The target was a bacterial DUF6305 domain-containing protein, possibly just one domain of it: MSITAMVNEFTAEQPFLITPAGQNPDAMMVKILAQKAGLNFTYDKFAMPDTLKNHKTLVLVAGGSSKGLGAANIDKDKELERINSLIAAAKKDSIKIITMHIGGKKRRGKLSDPFNRISAENASYLIVLKDGDEDGYFAEVAKQKKIALIYIEKIMEAGDILKTVFINQTK

The starting binder was a nanobody, numbered sequentially along its chain: QVQLVESGGGLVQAEGSLRLSCLVSGDLFVNSPLGWYRQAPGKQREFVARIILTSITYYADSVRGRFTISKDNSKKTLYLQMGSLQPEDTAVYYCRLESPPDYWGQGTQVTVSS

Folding the sequences together gives this model.
Amino acid sequence: MSITAMVNEFTAEQPFLITPAGQNPDAMMVKILAQKAGLNFTYDKFAMPDTLKNHKTLVLVAGGSSKGLGAANIDKDKELERINSLIAAAKKDSIKIITMHIGGKKRRGKLSDPFNRISAENASYLIVLKDGDEDGYFAEVAKQKKIALIYIEKIMEAGDILKTVFINQTK
Amino acid sequence: QVQLVESGGGLVQAEGSLRLSCLVSGDLFVNSPLGWYRQAPGKQREFVARIILTSITYYADSVRGRFTISKDNSKKTLYLQMGSLQPEDTAVYYCRLESPPDYWGQGTQVTVSS
């Protein structure tokens, strides 16, 4: 067994920033799960690169919601620009990106997949509800980009994964 | 390509203990959820235990407190430590690696005598 075959689980640092990529309500569930896990984070539906300052990790909750975009008075293209700007800022500052797709089948398709693609392709780690990946899209992105991917069967499992992934830094 | 091979089954007396192993080939072991299922004759396969990463565990109510799932990432091996075994635990035990599609082992027989 070579030393390069050593097995490493993904870890990430707090504080982290949670934002929807596509103004979906799933991001609010991620906020609730992170809150219940006692994690150190900011939730901001309209986060911009300045919001990312003083955060060690960016959490993108991927999936388009026409209802959410309408309520936010932001069209799809402006939301894509927002997410791309966050991704660029995170990469510039070597901030890890965790992408979560927990909305399942209803967060796939024409509206959602542009957000899913930019979020997944630029992630260091993917947490995916299994029924949203029946076609293997996230698995193929993870393979191509050598991104760690974990499947969940129930949304509540995402909270346990976040608690395990995020390690405390010295306060 | 992923192959799963169970071992450690056998005949054990009631209240006894047994440890099952599942060796997994391939690159998916570390970050894919893993689980144990069992099937008694004439019954459907049923959930026993599930592990995500090394520390996130879930159990069927019928085995909670008696069985412990664990894994060793360096050995790519999933374990099921079974204690306080009862005749009702008699079944073929299968390991499962959860990715679309699921991968299953061929099973190992556990028989608990009264």
């Amino acid at each position: 067994m070579s030393i390069t075959a050593m097995v490493n689980e993904f870890t990430a640092e707090q504080p982290f920033l949670i934002t929807p990529a596509g103004q979906n309500p799933d991001a609010m569930m991620v906020k609730i799960l992170a809150q219940k896990a006692g994690l150190n984070f900011t939730y901001d539906k309209f986060a911009m690169p300045d919001t990312l300052k003083n955060h060690k990790t960016l959490v993108l909750v991927a999936g388009g919601s026409s209802k959410g975009l309408g309520a936010a008075n932001i069209d799809k293209d402006k939301e894509l620009e927002r997410i791309n700007s966050l991704i660029a800022a995170a990469k510039k500052d070597s901030i890890k990106i965790i992408t979560m797709h927990i909305g399942g089948k209803k967060r796939r398709g024409k509206l959602s997949d542009p957000f899913n693609r930019i979020s997944a392709e630029n992630a260091s780690y993917l947490i995916v509800l299994k029924d949203g990946d029946e076609d293997g899209y996230f698995a193929e992105v993870a393979k191509q980009k050598k991104i760690a991917l974990i499947y969940i069967e129930k949304i509540m499992e995402a909270g346990d994964i976040l608690k395990t992934v995020f390690i405390n830094q010295t306060k | 390509q992923v192959q799963l091979v169970e071992s450690g089954g056998g005949l054990v007396q009631a209240e006894g203990s047994l440890r099952l192993s599942c060796l997994v080939s391939g690159d998916l072991f570390v970050n894919s959820p893993l689980g144990w299922y069992r099937q008694a004759p004439g019954k459907q396969r049923e959930f026993v235990a599930r592990i995500i990463l090394t520390s996130i565990t879930y159990y069927a109510d019928s085995v909670r407190g008696r069985f412990t799932i664990s894994k060793d990432n360096s050995k790519k091996t999933l374990y099921l430590q079974m204690g306080s075994l009862q005749p009702e635990d008699t079944a073929v035990y299968y390991c499962r690696l959860e990715s679309p599609p699921d991968y299953w082992g061929q099973g190992t027989q556990v028989t608990v005598s009264s």

All the structures and outcomes here came from computer predictions, and none was measured in an experiment.

The first mutant carried Glu98→Asp in the binder's CDR3, where the glutamate had sat near another negative charge, the target's Glu153. The predicted effect was positive, and this mutant became the parent, the design on which further changes were made. Asp98 remained near Glu153 but formed a salt bridge with the target's Lys130. Either that pairing or simply a smaller side chain may have suited the spot.

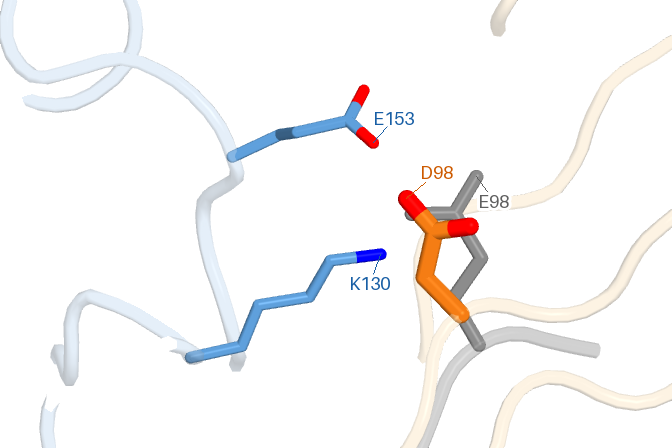
Glu98→Asp with the target's Lys130 and Glu153, showing the old side chain in gray, the new one in orange and target residues in blue. These views use one predicted model apiece and draw its polar contacts as dashes; the discussion ignores those that don't recur across predictions.

In CDR2, Tyr58→Lys replaced a ring that lay against the target's Glu157 and hydrogen-bonded to its Asp160. This mutant was predicted to bind much more weakly. Despite the nearby acids, the lysine found no lasting partner. A flexible positive charge was apparently a poor substitute for a flat ring with a well-placed hydroxyl.

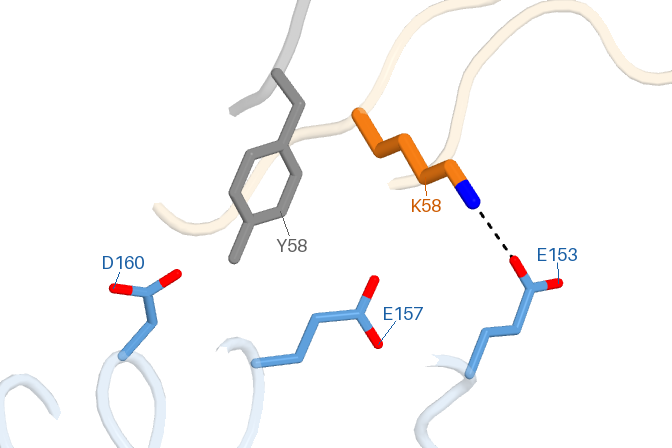
Tyr58→Lys beside the target's Glu153, Glu157 and Asp160.

Pro33→Met changed a CDR1 residue that rested on the target's Ile150. It was expected to hurt badly. The methionine lay against the target's Glu153 instead, and the binder's Thr54 lost its packing on the target's Glu9. Proline is compact and restricts the backbone, so it may have held the loop in a shape that methionine could not maintain.

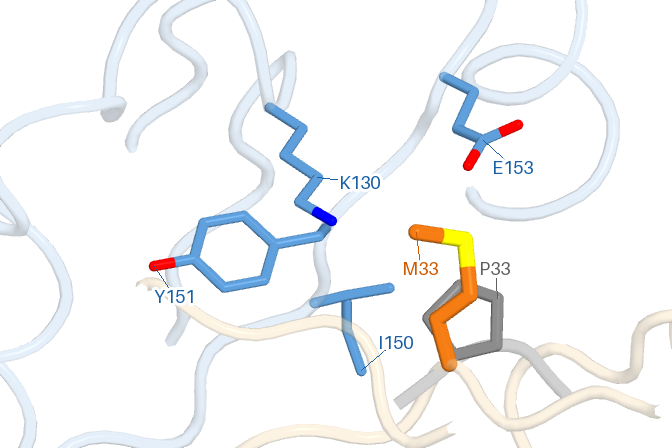
Pro33→Met among the target's Lys130, Ile150, Tyr151 and Glu153.

The binder's Ile52, in CDR2, nestled against the target's Ile150, Glu157 and Ile161. Ile52→Met was predicted to weaken binding sharply. The mutant could not be placed reliably on the target, so there were no new contacts to interpret. The two target isoleucines may have needed a particular shape as well as a hydrophobic partner.

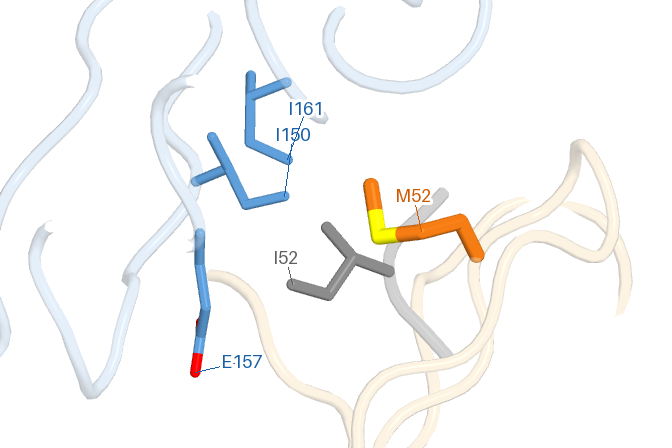
Ile52→Met with the target's Ile150, Glu157 and Ile161.

Arg96→Asn removed a CDR3 charge with mixed surroundings: the arginine made a salt bridge with the target's Glu153 but also lay near its positive Lys130. The predicted effect was negative. Asn96 had no consistent contact with the target, although the binder's Asp98 now packed against Lys130. The lost bridge was one suspect, but asparagine itself may have suited this position poorly.

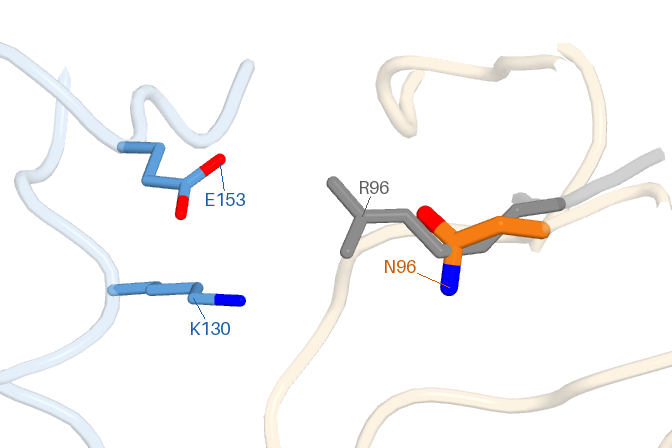
Arg96→Asn near the target's Lys130 and Glu153.

Arg96→Thr took away the same arginine, with its bridge to Glu153 and its closeness to Lys130. Predicted binding was about unchanged, and the parent was kept. Threonine also lacked a stable target contact, but the binder shifted. Its Val30 reached the target's Thr4 and its Asn31 hydrogen-bonded to the backbone of the target's Leu149 and Tyr151, while its Leu53 and Thr54 lost contacts with the target's Glu9. The bridge therefore seemed dispensable, perhaps because the new contacts compensated.

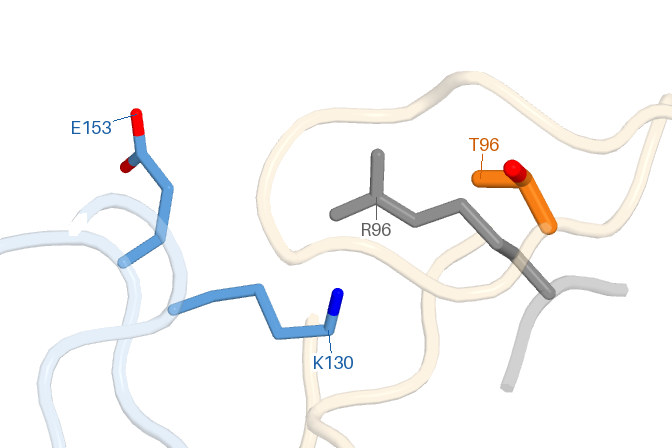
Arg96→Thr near the target's Lys130 and Glu153.

Back in CDR2, Ile56→Met lengthened a side chain that leaned on the target's Asp160 and Ile161. The change was predicted to diminish binding greatly. No trustworthy bound arrangement emerged, leaving the cause uncertain, though a longer, more flexible chain may have fitted poorly against this target helix.

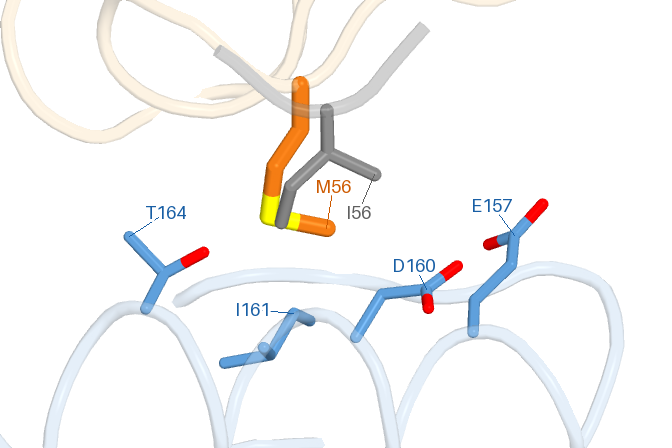
Ile56→Met alongside the target's Glu157, Asp160, Ile161 and Thr164.

Thr54→Ser trimmed a methyl group from a CDR2 residue that packed against the target's Glu9 and hydrogen-bonded to it through both backbone and side chain. The predicted effect was neutral, so threonine stayed. Serine preserved both kinds of hydrogen bond, and the binder's Asn73 also bonded to Glu9. The lost packing was probably minor or offset by that bond.

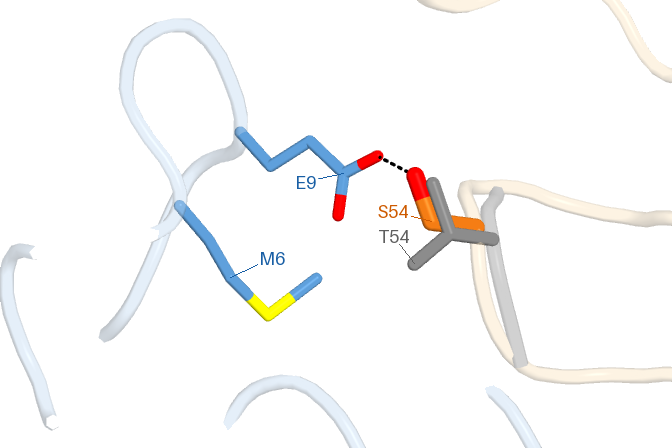
Thr54→Ser with the target's Met6 and Glu9.

In CDR1, Val30→Phe enlarged a residue that only grazed the target's Met6 and Val7. This mutant was predicted to bind more tightly and became the parent, retaining Asp98. The ring settled on the target's Ile3 and Thr4, and the binder moved. Its Asn31 gained hydrogen bonds to the backbone of the target's Leu149 and Tyr151, its Leu53 traded the target's Glu9 for Val7, and its Thr54 lost contacts with Glu9. Since Arg96→Thr had produced similar hydrogen bonds without a predicted gain, fuller packing at position 30 plausibly contributed.

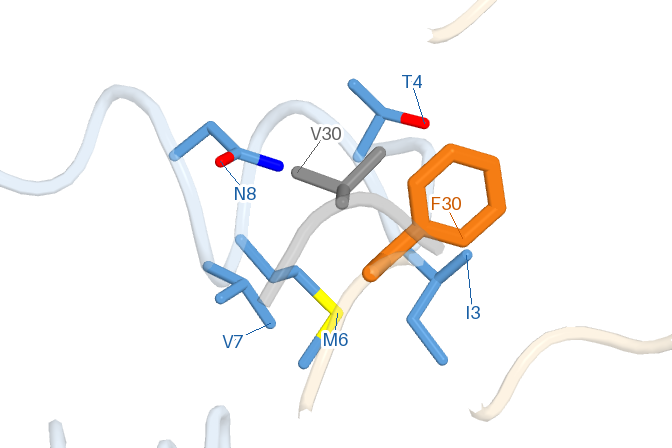
Val30→Phe among the target's Ile3, Thr4, Met6, Val7 and Asn8.

Ile52→Leu moved the branch point of the CDR2 side chain touching the target's Ile150, Glu157 and Ile161. The predicted effect was strongly negative. As with methionine, no dependable placement was found. Leucine matches isoleucine in size and is similarly hydrophobic, which suggested that branching next to the backbone mattered here.

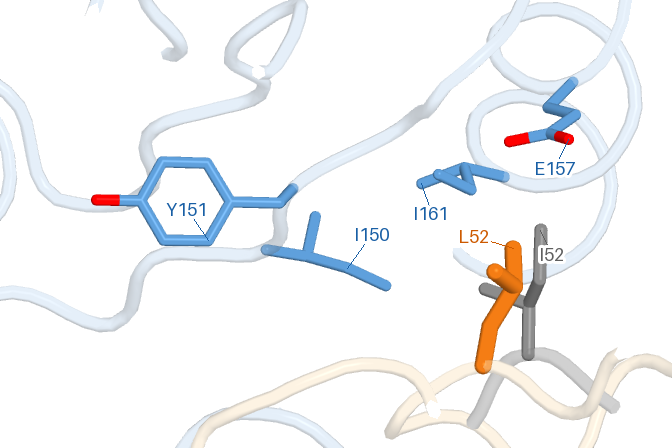
Ile52→Leu with the target's Ile150, Tyr151, Glu157 and Ile161.

The binder's Ser99, in CDR3, sat against the target's Tyr151. Ser99→Leu was expected to hurt considerably. Leucine still touched Tyr151 and the binder's Asp98 gained packing on the target's Lys130, but neighboring Pro100 lost contact with the target's Glu134. These small differences did not explain so large an effect, though the extra bulk may have strained the loop.

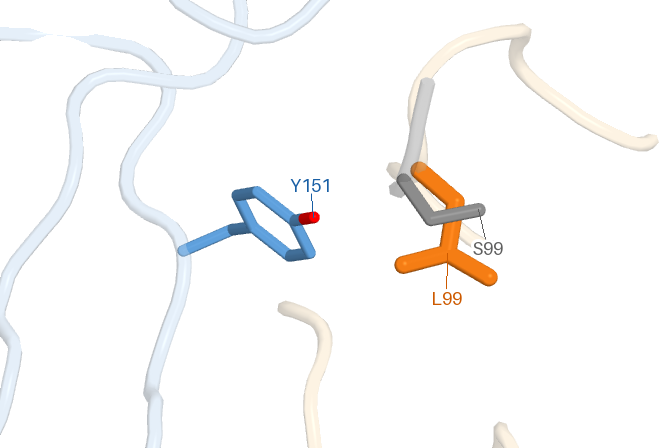
Ser99→Leu beside the target's Tyr151.

Asp98→Gly removed the CDR3 side chain that bridged to the target's Lys130 while lying near its Glu153. The change was predicted to strengthen binding and joined Phe30 in the new parent. Glycine hardly reached either residue, but CDR1 gained packing: Phe30 on the target's Ala5, Asn31 on its Thr4 and Pro33 on its Ile152. Meanwhile the binder's Ile52, Ser99 and Pro100 lost packing on the target's Ile161, Tyr151 and Glu134, respectively. Relief from repulsion by Glu153, or more room for the loop to adjust, may have outweighed the salt bridge.

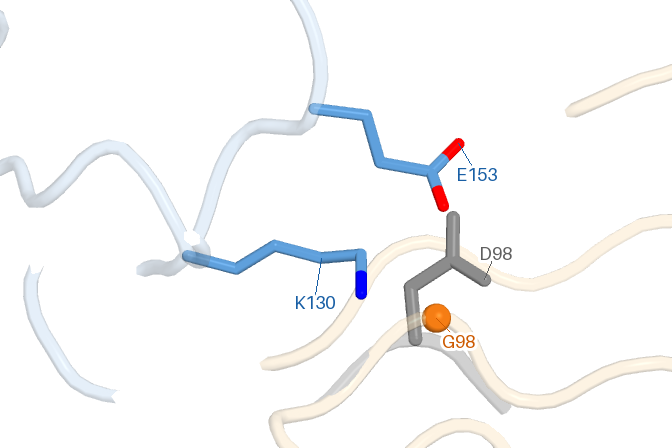
Asp98→Gly with the target's Lys130 and Glu153.

Phe30→Ile exchanged the CDR1 ring, now resting on the target's Thr4 and Ala5, for a branched chain. It was expected neither to help nor to hurt, and phenylalanine was retained. Isoleucine touched the target's Thr4 and Val7. The binder's Asp27 and Asn31 came off Thr4, and Asn31 lost its bond to the target's Leu149 while gaining packing on Tyr151. A hydrophobic residue larger than valine seemed sufficient, aromatic or not.

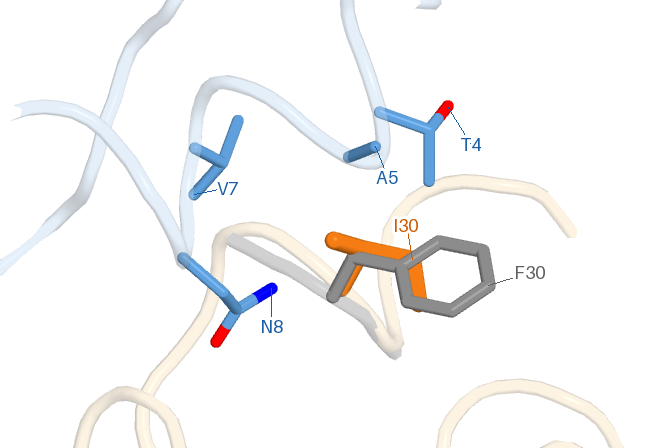
Phe30→Ile among the target's Thr4, Ala5, Val7 and Asn8.

Next door, Asn31→Ala shortened a binder residue that touched the target's Thr4, hydrogen-bonded to the backbone of its Leu149 and paired backbone to backbone with its Tyr151. The mutant was predicted to bind more weakly. Alanine kept the backbone pairing and lay against Leu149, but neither it nor the binder's Asp27 packed on Thr4. Because Phe30→Ile had shed similar contacts with no predicted cost, these losses were probably only part of the explanation.

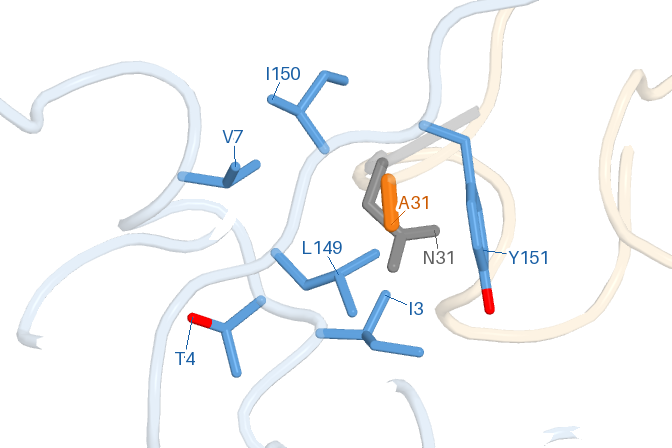
Asn31→Ala with the target's Thr4, Leu149, Ile150 and Tyr151.

Asp102→Trp put a large ring in place of a CDR3 acid that paired with the target's Lys130 and sat near its Glu153. This was predicted to diminish binding. Tryptophan merely brushed Lys130, so the mutant likely gave up a useful salt bridge for very little packing.

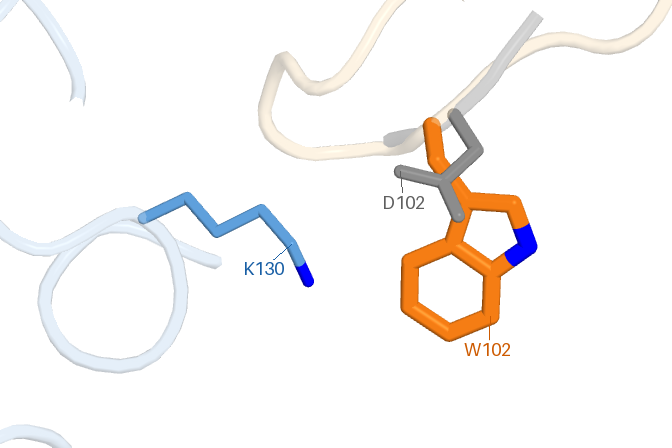
Asp102→Trp beside the target's Lys130.

Ile56→Val shortened the CDR2 side chain lying on the target's Asp160 and Ile161. The mutant was predicted to bind about as well as the parent and was not carried forward. Valine kept the Asp160 contact, while the binder's Ile52 picked up Ile161. Together with the methionine result, this suggested that position 56 tolerated a smaller residue if it still branched next to the backbone.

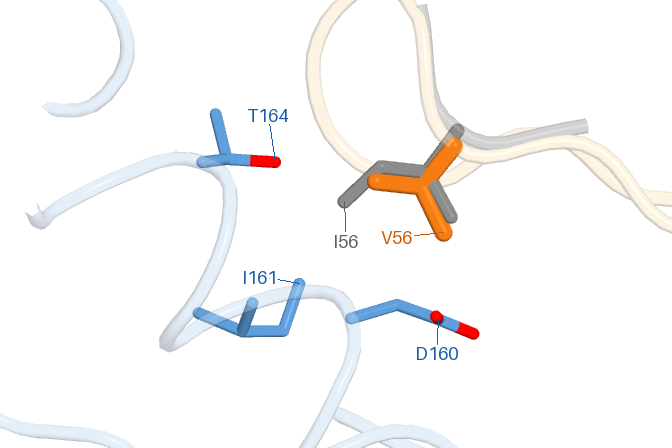
Ile56→Val alongside the target's Asp160, Ile161 and Thr164.

The best design overall combined Val30→Phe with Glu98→Gly, reached by way of aspartate. It was predicted to bind much more tightly than the starting nanobody, with a confidently modeled interface.

Its sequence was: QVQLVESGGGLVQAEGSLRLSCLVSGDLFFNSPLGWYRQAPGKQREFVARIILTSITYYADSVRGRFTISKDNSKKTLYLQMGSLQPEDTAVYYCRLGSPPDYWGQGTQVTVSS

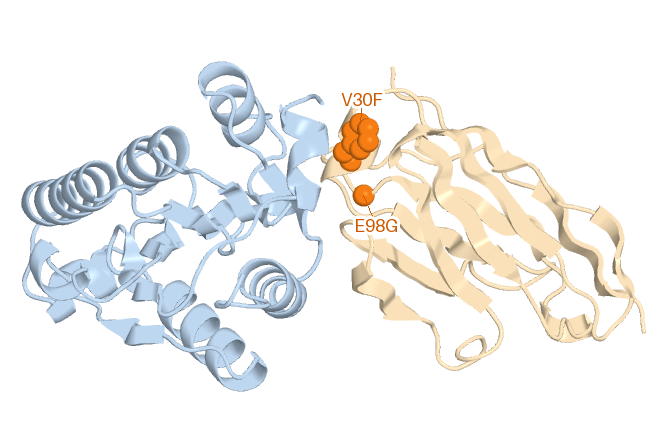
The final complex, with the target in pale blue, the binder in pale orange and the side chains that differ from the start as orange spheres.

Against this target, the predictions favored a closely fitted CDR2. That meant isoleucine at binder position 52 against the target's Ile150 and Glu157, isoleucine or valine at 56, and tyrosine at 58 against the target's Glu157 and Asp160. In CDR1, they favored phenylalanine or isoleucine at 30 on the target helix around Thr4, asparagine at 31 along the target strand bearing Leu149 and Tyr151, and proline at 33.

Around the target's Lys130 and Glu153, the preferred CDR3 had glycine at 98, a small serine at 99 and aspartate at 102 to pair with the lysine. The binder's Arg96 bridged to Glu153, although threonine was predicted to do about as well. The binder's Arg50 also formed salt bridges, and its Leu53 and Pro100 supplied packing, but those positions were never varied.

The predictions most strongly disfavored methionine at binder positions 33, 52 or 56, leucine at 52 or 99, and lysine at 58, with smaller penalties for alanine at 31, asparagine at 96 and tryptophan at 102. Among the changes tried, added bulk was expected to help only at position 30, where the original side chain had scarcely reached the target.